# Designing a minibinder against a DUF1330 protein

The target is a DUF1330 domain-containing protein from Phycisphaerales.

Target sequence: MTQSRFELLVGLHVTDQDVYATYRKMMMPILEKYKGSFTYDFAVDQNFTSGAEHPINRLFVITFPDEQGRSQFFNDPDYKQVREKWFNPAVAGATIISSWITT

Starting binder sequence: DEFDELNGLRLKFPPDSDEAYEFIKIVLINMANGNSVDEEEIDKKIKIMKSLKKGEKKRFYVNGYEVIVENKGDYAVVEIRKLTEEEQKKVKQ

Folding the sequences together gives this model.
């Protein structure tokens, strides 16, 4: 059975780990509603980004059934409230480094 | 508009974590900076990284990146740094 996934490699500059941890707890049920999940999640020990205002200190892969699922998740009104309350205060920078389809 | 450019990163992980090595492979494949990706070459390098014993350190050049891995015993460290075009010419295999 072939199952394609739309995946994004995302880098963050997290400024408040406890608030970010709360974000993850609050967003997870919403992410699951859209069949999304994290496949990898790692802290970056050191970043060699020359001149960067917000060096990446966390990397993860987030995956969805397709790009439409990703779009619907990010536009979900409950997610937007969670993002405003818990993500925005904890994260100074967010970059989608790459995206792809896995078969 | 993306103004931050990732030139390199350093990750710290348990040396026997298959998950960490799978993630390193994903990073190398998907951060190829427009270069063609040779997954067989990357797989070969990952196998070498997984084989390192405590105190061993290796440097690789993979798809436009310099990759330095060290097994420190209690943890391993990988540093992945993007090479300039000039650097890629000098270290080409």
């Amino acid at each position: 059975m072939t199952q394609s996934r739309f995946e994004l490699l995302v880098g963050l500059h997290v400024t408040d780990q406890d608030v970010y941890a709360t974000y993850r707890k609050m967003m997870m049920p919403i992410l699951e509603k859209y069949k999304g999940s994290f496949t990898y999640d790692f802290a970056v020990d050191q970043n060699f980004t020359s001149g960067a205002e917000h060096p990446i200190n966390r990397l993860f892969v987030i995956t969805f059934p397709d790009e439409q699922g990703r779009s619907q998740f990010f536009n979900d009104p409950d997610y937007k409230q969670v993002r405003e309350k818990w993500f925005n205060p904890a994260v100074a920078g967010a970059t989608i480094i790459s995206s792809w389809i896995t078969t | 508009d993306e103004f931050d450019e990732l030139n390199g990163l350093r990750l710290k992980f348990p040396p026997d974590s298959d998950e960490a090595y799978e993630f390193i492979k994903i990073v190398l494949i998907n951060m190829a900076n427009g270069n063609s990706v040779d997954e067989e070459e990357i797989d070969k390098k990952i196998k070498i990284m997984k084989s390192l014993k405590k105190g061993e350190k290796k440097r690789f050049y993979v798809n436009g990146y310099e990759v330095i891995v060290e097994n420190k015993g209690d943890y391993a460290v990988v540093e992945i740094r993007k090479l300039t075009e000039e650097e890629q010419k000098k270290v080409k295999q």

Every structure and outcome here is computed, and none comes from a measurement.

## Trial 1

Problem: Binder D4 grazes target A52, E53 and H54, while binder I26, in the first helix, rests against target Y40 and W100. Imagine a version carrying D4N+I26T. How would its affinity compare with the starting design's?

Solution: Predicted affinity is comparable, so neither mutation is kept. Binder N4 hydrogen-bonds to target T95. Binder T26 hydrogen-bonds to target Y40 but leaves target W100, so polar gains may offset lost nonpolar contact.

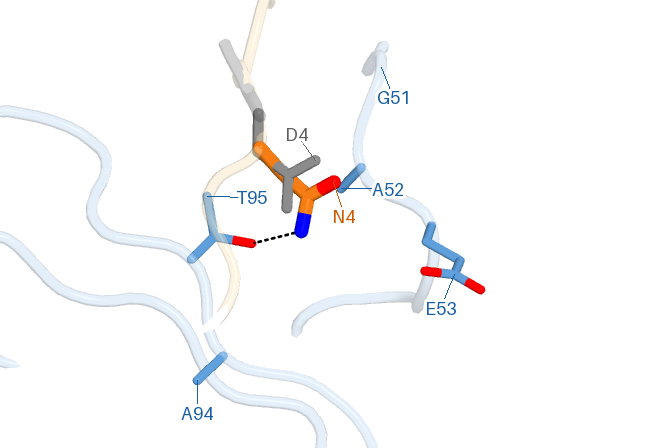
D4N near target E53 and T95, with the old binder overlaid on the new pose, the old side chain gray, the new one orange and target residues blue. Throughout, dashed lines are the polar contacts of just the one model drawn; the discussion ignores those that don't recur across predictions.

## Trial 2

Problem: In the binder's second strand, L9 skims target V44, L59 and nearby residues, and L11 meets target V44. Binder E79, in the fifth strand, contacts target F48. Would binding be better or worse after L9F+L11F+E79K?

Solution: Neither: predicted binding is similar, and the starting design stays. Binder F9 reaches target L59, binder F11 switches to target F42, and binder K79 still meets target F48. The larger rings seem to rearrange contacts without net benefit.

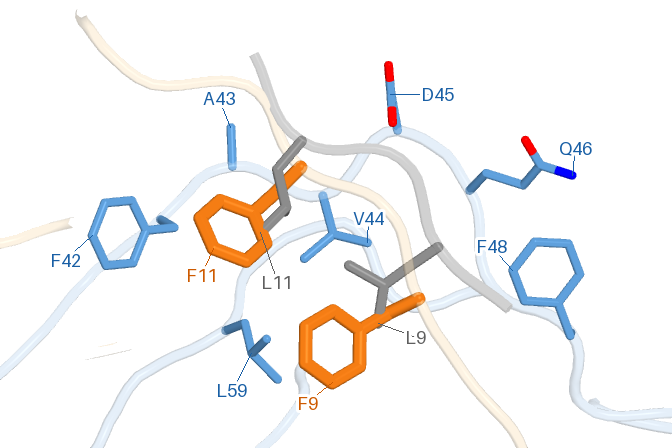
L9F and L11F beside target F42, V44 and L59.

## Trial 3

Problem: Binder D4 and L9 make only marginal contacts, whereas the binder's helical E22 hydrogen-bonds to target Y40. Would D4N+L9I+E22Y tighten or loosen the grip?

Solution: The modelled grip loosens, and the mutations are dropped. The variant cannot be placed reliably on the target. Losing the glutamate's hydrogen bond could contribute, but its effect is not isolated.

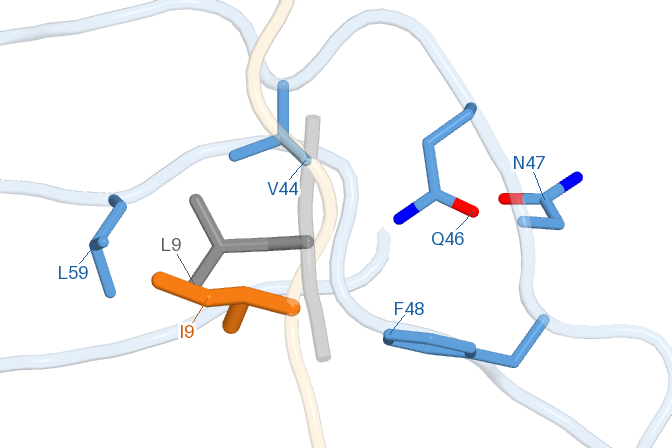
L9I near target V44, F48 and L59.

## Trial 4

Problem: Binder G8 pairs its backbone with target F48, and the binder's helical F23 sits among target L9, Y40, F42 and L59. How would affinity compare with G8S+F23L in place?

Solution: Predicted affinity is lower, so the starting design stands. No dependable binding arrangement emerges. Leucine may underfill the hydrophobic patch, serine may crowd the paired strands, or both.

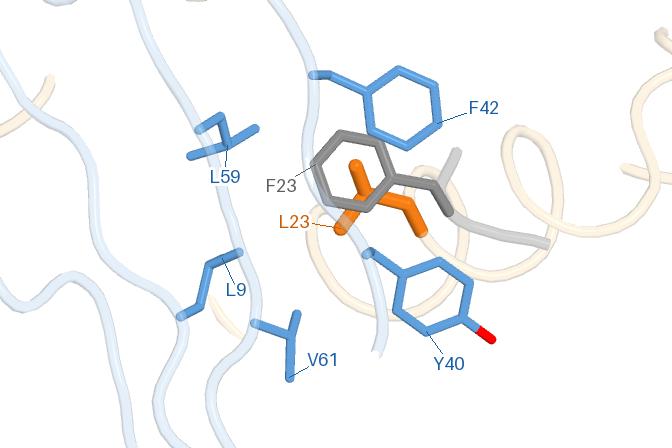
F23L among target L9, Y40, F42 and L59.

## Trial 5

Problem: Binder D4 brushes target A52 to H54, binder L9 skims the area around target V44, and the binder's helical M31 touches target L9. Would binding be better or worse after D4N+L9V+M31V?

Solution: Far better, by prediction, and this becomes the best design so far. Binder N4, V9 and V31 contact target I56, V44 and I97, respectively. Binder L6 gains target L59, and binder N7 and R10 add hydrogen bonds to target T49 and Q46. The compact valines may let strand and helix settle closer, although no single mutation can be credited.

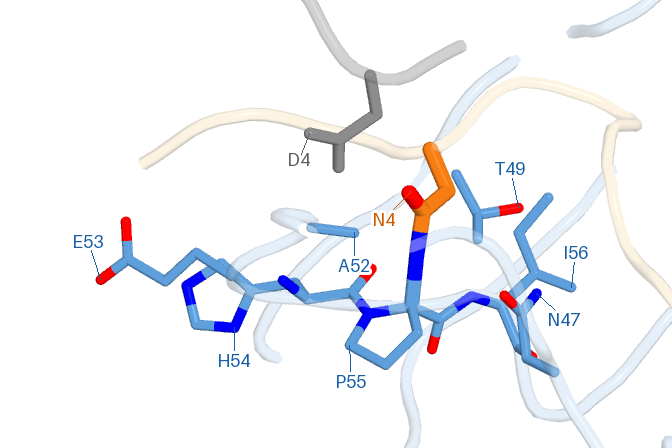
D4N near target T49, H54 and I56.

## Trial 6

Problem: Binder loop residue L6 touches target L59 and I97, and the binder's helical E19 lies against target Y40 and F42. Binder R10 pairs its backbone with target D45 and Q46 and forms a salt bridge with that aspartate. Would L6V+R10P+E19G tighten or loosen the grip?

Solution: It is predicted to loosen greatly, and the set is discarded. The binder's placement becomes uncertain. Proline lacks the backbone NH used in strand pairing, making it a plausible cause, though the other mutations also trim contacting side chains.

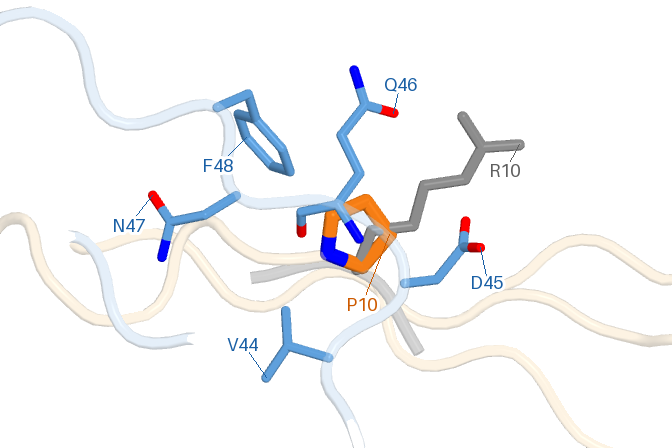
R10P near target D45, Q46 and F48, with the variant overlaid on the earlier pose.

## Trial 7

Problem: In the binder's helix, E22 touches target Y40, while N30 touches target W100 and makes a backbone hydrogen bond with target S98. Imagine changing only E22D+N30K. How would affinity compare?

Solution: Computed affinity is higher, and both mutations carry forward. Both positions keep their partners. Binder G8 now bonds to target Q46 instead of F48, binder L11 gains target F42, and binder N7 and R10 lose backbone bonds to target T49 and Q46. Lysine's long chain may suit the tryptophan ring, but these mixed changes do not clearly explain the gain.

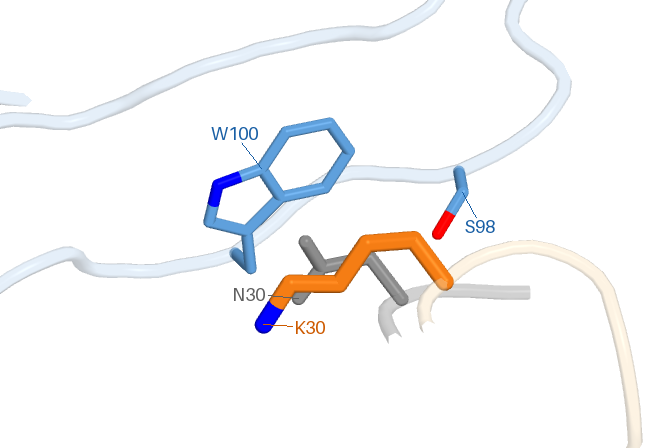
N30K beside target S98 and W100.

## Trial 8

Problem: Binder E19 leans on target Y40 and F42, and binder R81, in the fifth strand, just reaches target T49. Would binding be better or worse after E19G+R81V?

Solution: Much worse in the prediction, so neither is kept. Binder G19 nearly loses both rings, while binder V81 meets target F48 and contacts around the binder's loop rearrange. Glycine may both uncover the aromatic patch and destabilize the helix, though R81V could share responsibility.

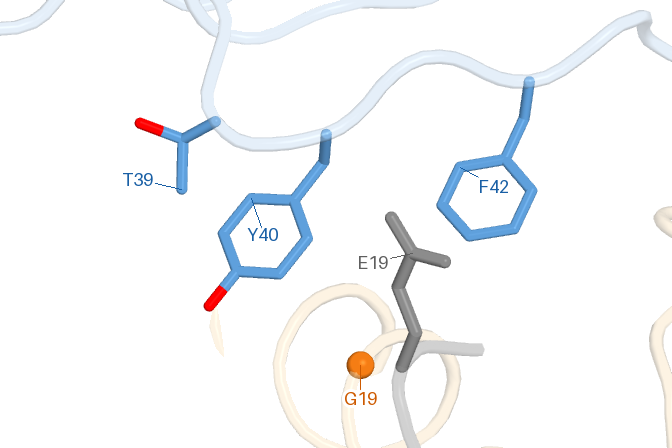
E19G beside target T39, Y40 and F42.

## Trial 9

Problem: Binder E5 has no lasting partner, binder F23 contacts target L9, Y40, F42, L59 and V61, and binder E79 now only grazes target F48. Would E5N+F23L+E79D tighten or loosen the grip?

Solution: The predicted grip loosens, and the set is dropped. Binder L23 misses target L9 and V61, binder N5 and D79 make little or no contact, and binder R10 loses its salt bridge. Leucine probably fills the patch less completely than phenylalanine.

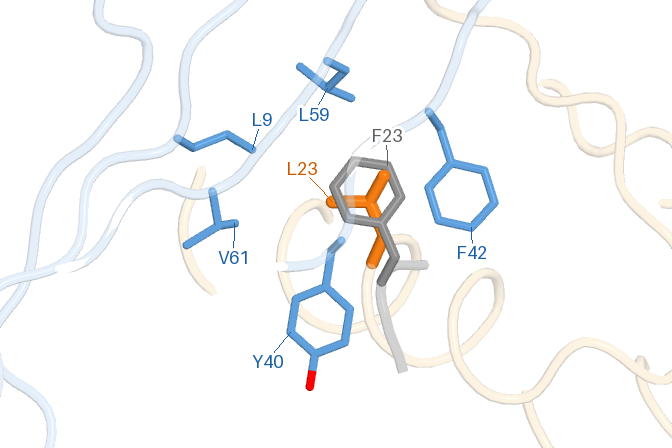
F23L with target L9, Y40, F42, L59 and V61.

## Trial 10

Problem: Binder G8, in the second strand, makes a backbone hydrogen bond with target Q46. How would a version differing only by G8V compare in affinity?

Solution: Its predicted affinity is far lower, so glycine stays. Binder V8 only skims target D45, Q46 and N47, and binder R10 loses its salt bridge to target D45. A branched side chain probably prevents the close approach that glycine allows.

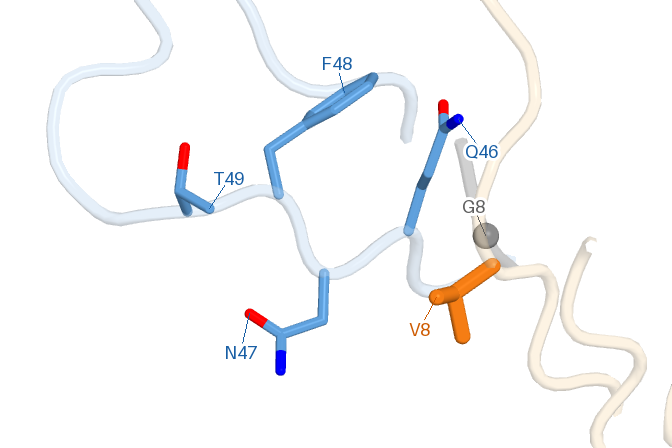
G8V near target Q46, N47 and F48.

## Trial 11

Problem: Binder L6 rests on target I97, and binder F23 fills the patch around target Y40 and F42. Would binding be better or worse after L6R+F23M?

Solution: Far worse, as modelled, and both are rejected. The binder shifts, and its R6 leaves target I97. Binder M23 retains most of the patch, trading target V61 for F60, while backbone bonds to target Q46 and S98 disappear. A charge at a nonpolar contact and a flexible chain replacing a ring could each unsettle the fit.

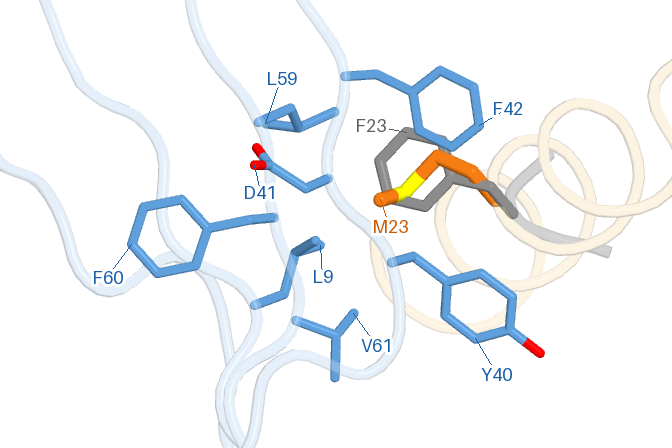
F23M among target L9, Y40, F42, L59 and F60.

## Trial 12

Problem: Binder F3, in the first strand, contacts target H54, G93 and T95, with a backbone hydrogen bond to the threonine. Would F3Y tighten or loosen the grip?

Solution: It is predicted to tighten, and F3Y joins the best design so far. Binder Y3 lies along target I96, S98 and S99 and hydrogen-bonds to the last of these. Binder N4 gains backbone pairing with target I96, and binder L11 contacts target V44. The added hydroxyl likely favors a ring position that helps the strands pair.

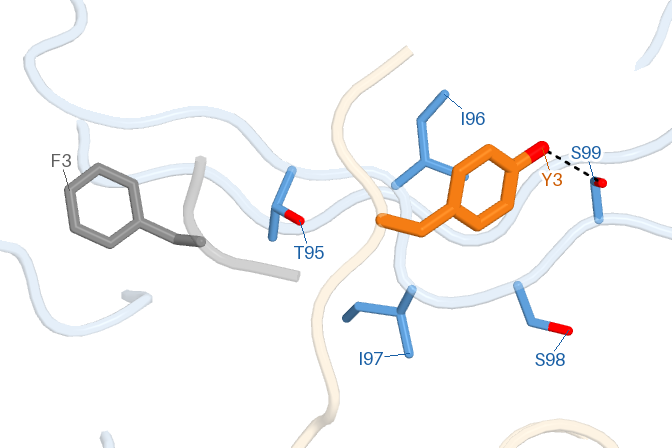
F3Y along target T95 to S99, with the old binder overlaid on the new pose.

## Trial 13

Problem: In the binder's loops, L6 touches target I97 and N33 has no persistent target contact. Imagine a version with L6I+N33P. How would its affinity compare?

Solution: Expected affinity is far lower, and neither carries forward. Binder I6 still meets target I97, and binder P33 stays unengaged. Binder N4 loses backbone bonds to target T95 and I96, although pairing with target Q46 and F48 returns. Altered branching or proline's rigidity may displace the first strand indirectly.

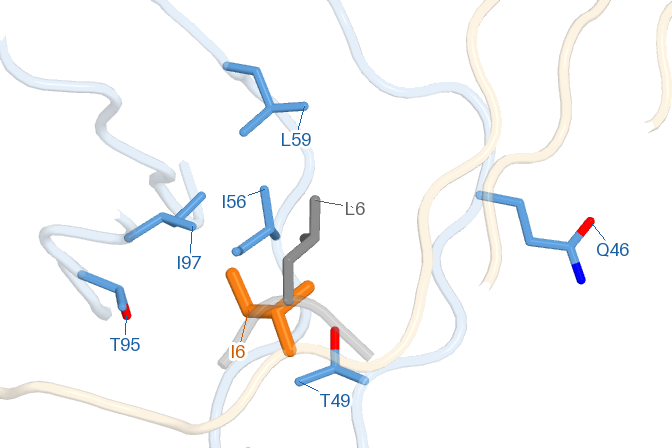
L6I near target I56, L59 and I97.

## Trial 14

Problem: Binder N4 hydrogen-bonds to target T95 and I96, the binder's helical V27 touches target L9, and binder N33 has no regular partner. Would binding be better or worse after N4V+V27L+N33P?

Solution: Predicted binding is far worse, so the set is dropped. Binder V4 keeps its pairing with target I96 but loses the bonds to target T95, and binder L27 still meets target L9. Binder G8 also loses its bond to target Q46. The missing amide may matter, as may the proline shared with trial 13.

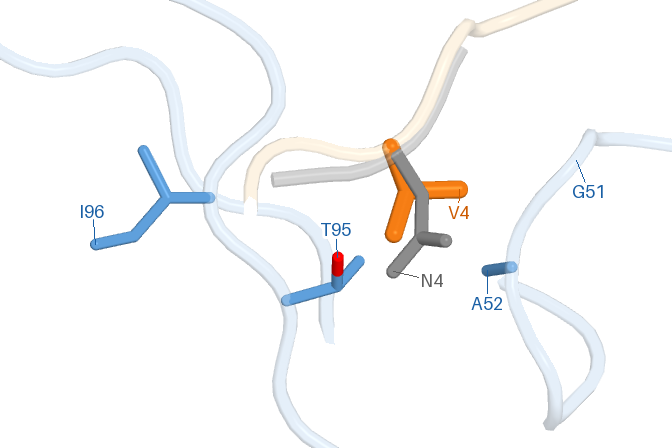
N4V beside target G51, A52, T95 and I96.

## Trial 15

Problem: Binder V9 sits against target V44, and binder E79 against target F48. Would V9K+E79Q tighten or loosen the grip?

Solution: The computed grip loosens sharply, and both are discarded. No trustworthy complex emerges. Lysine plausibly suits this nonpolar contact poorly, but this trial cannot separate the two mutations.

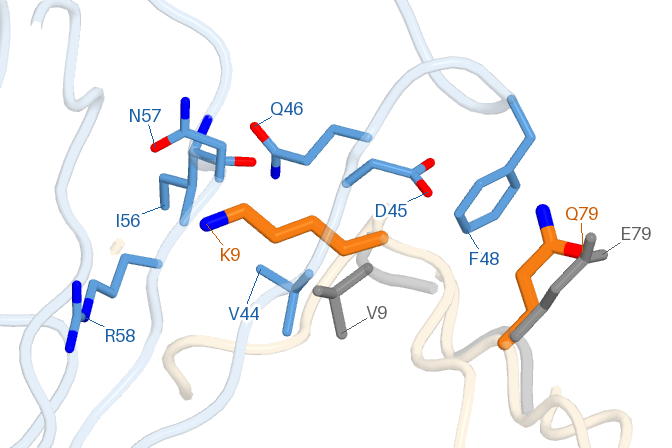
V9K and E79Q near target V44 and F48, with the variant overlaid on the earlier pose.

## Trial 16

Problem: Binder E79 touches target F48. How would affinity compare after E79Q alone?

Solution: Predicted affinity is lower, so glutamate stays. Binder Q79 still touches target F48, leaving no local explanation. Elsewhere, binder N4 loses hydrogen bonds to target T95 and I96 as the second strand gains pairing. The milder decline suggests that V9K adds harm in trial 15.

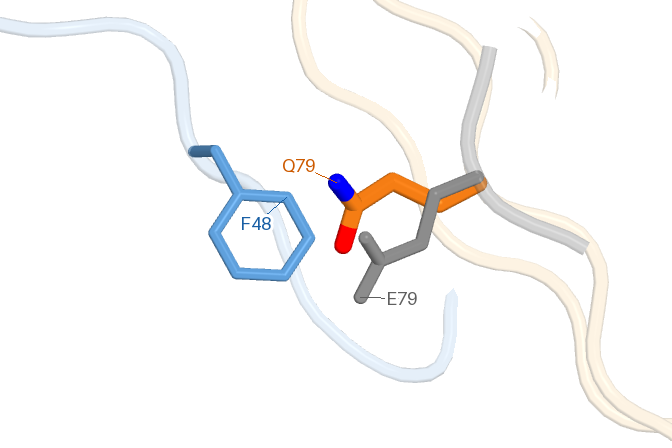
E79Q beside target F48.

## Trial 17

Problem: Binder E2 makes backbone bonds with target T95 and I96, binder F23 occupies the hydrophobic patch, and binder R81 touches target F48. Would binding be better or worse after E2S+F23A+R81H?

Solution: Far worse, by prediction, and none is kept. The variant has no reliable placement. Alanine probably leaves the ring's space empty, though the other mutations may contribute.

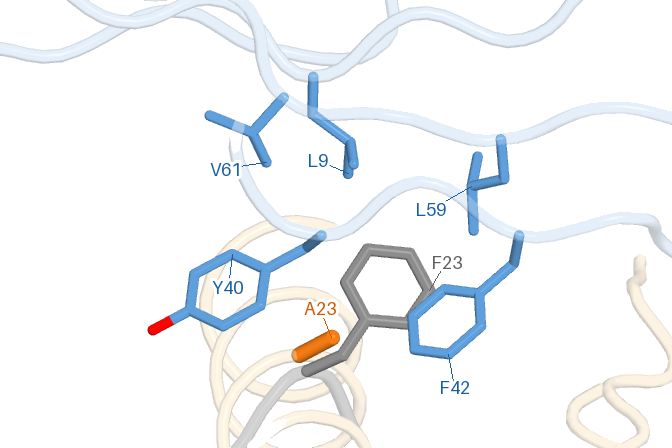
F23A among target L9, Y40, F42, L59 and V61.

## Trial 18

Problem: Binder F23 nestles among target L9, Y40, F42, L59 and V61. Would F23Q tighten or loosen the grip?

Solution: The modelled grip loosens greatly, so phenylalanine stays. New contacts cannot be assigned with confidence, but this lone mutation ties the loss to position 23. A polar amide is probably a poor substitute for a ring among these hydrophobic side chains.

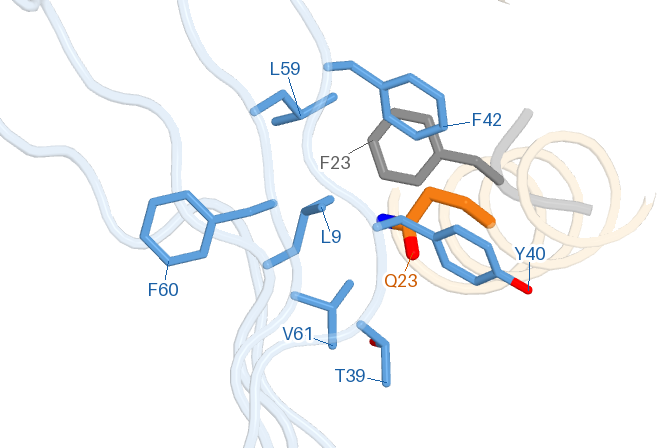
F23Q among target L9, Y40, F42, L59 and V61.

## What this target wants from a binder

The best design overall comes from trial 12 and carries F3Y+D4N+L9V+E22D+N30K+M31V. It is predicted to bind far better than the starting design, with a confidently modelled interface.

Final binder sequence: DEYNELNGVRLKFPPDSDEAYDFIKIVLIKVANGNSVDEEEIDKKIKIMKSLKKGEKKRFYVNGYEVIVENKGDYAVVEIRKLTEEEQKKVKQ

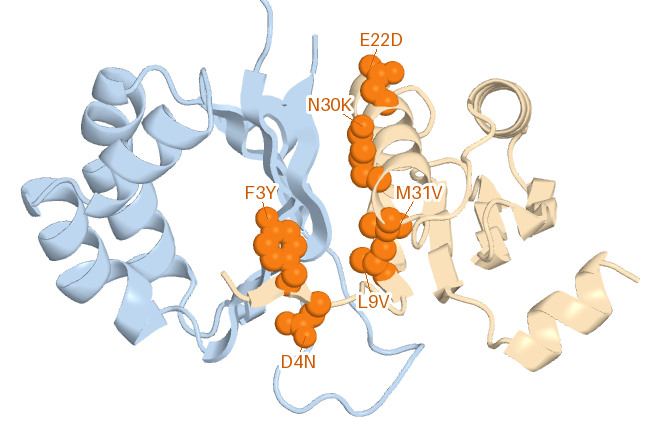
The final complex, with the target pale blue, the binder pale orange and side chains that differ from the start as orange spheres.

The predictions favor phenylalanine at binder position 23, covering target L9, Y40, F42, L59 and V61. Every variant with leucine, methionine, alanine or glutamine there fares worse, although only glutamine is tested alone. Around it, binder E19, A20, D22, I26, V27 and K30 extend the helix's contact across target L9, Y40, F42 and W100.

They also favor hydrogen bonding along two stretches of the target. Beside target V44 to F48, the binder does best with glycine at 8, a compact nonpolar valine at 9, and an arginine at 10 that offers target D45 both backbone pairing and a salt bridge. Beside target T95 to S99, it uses the backbone of E2, tyrosine's hydroxyl at 3, asparagine at 4 and a nonpolar leucine at 6. Binder E79 and R81 both contact target F48, with glutamate preferred to glutamine at 79.

Within the binder, the predictions argue most directly against valine at 8 and a polar amide at 23. Combined mutations also caution against positive charge at 6 or 9, proline at 10 or 33, and glycine at 19.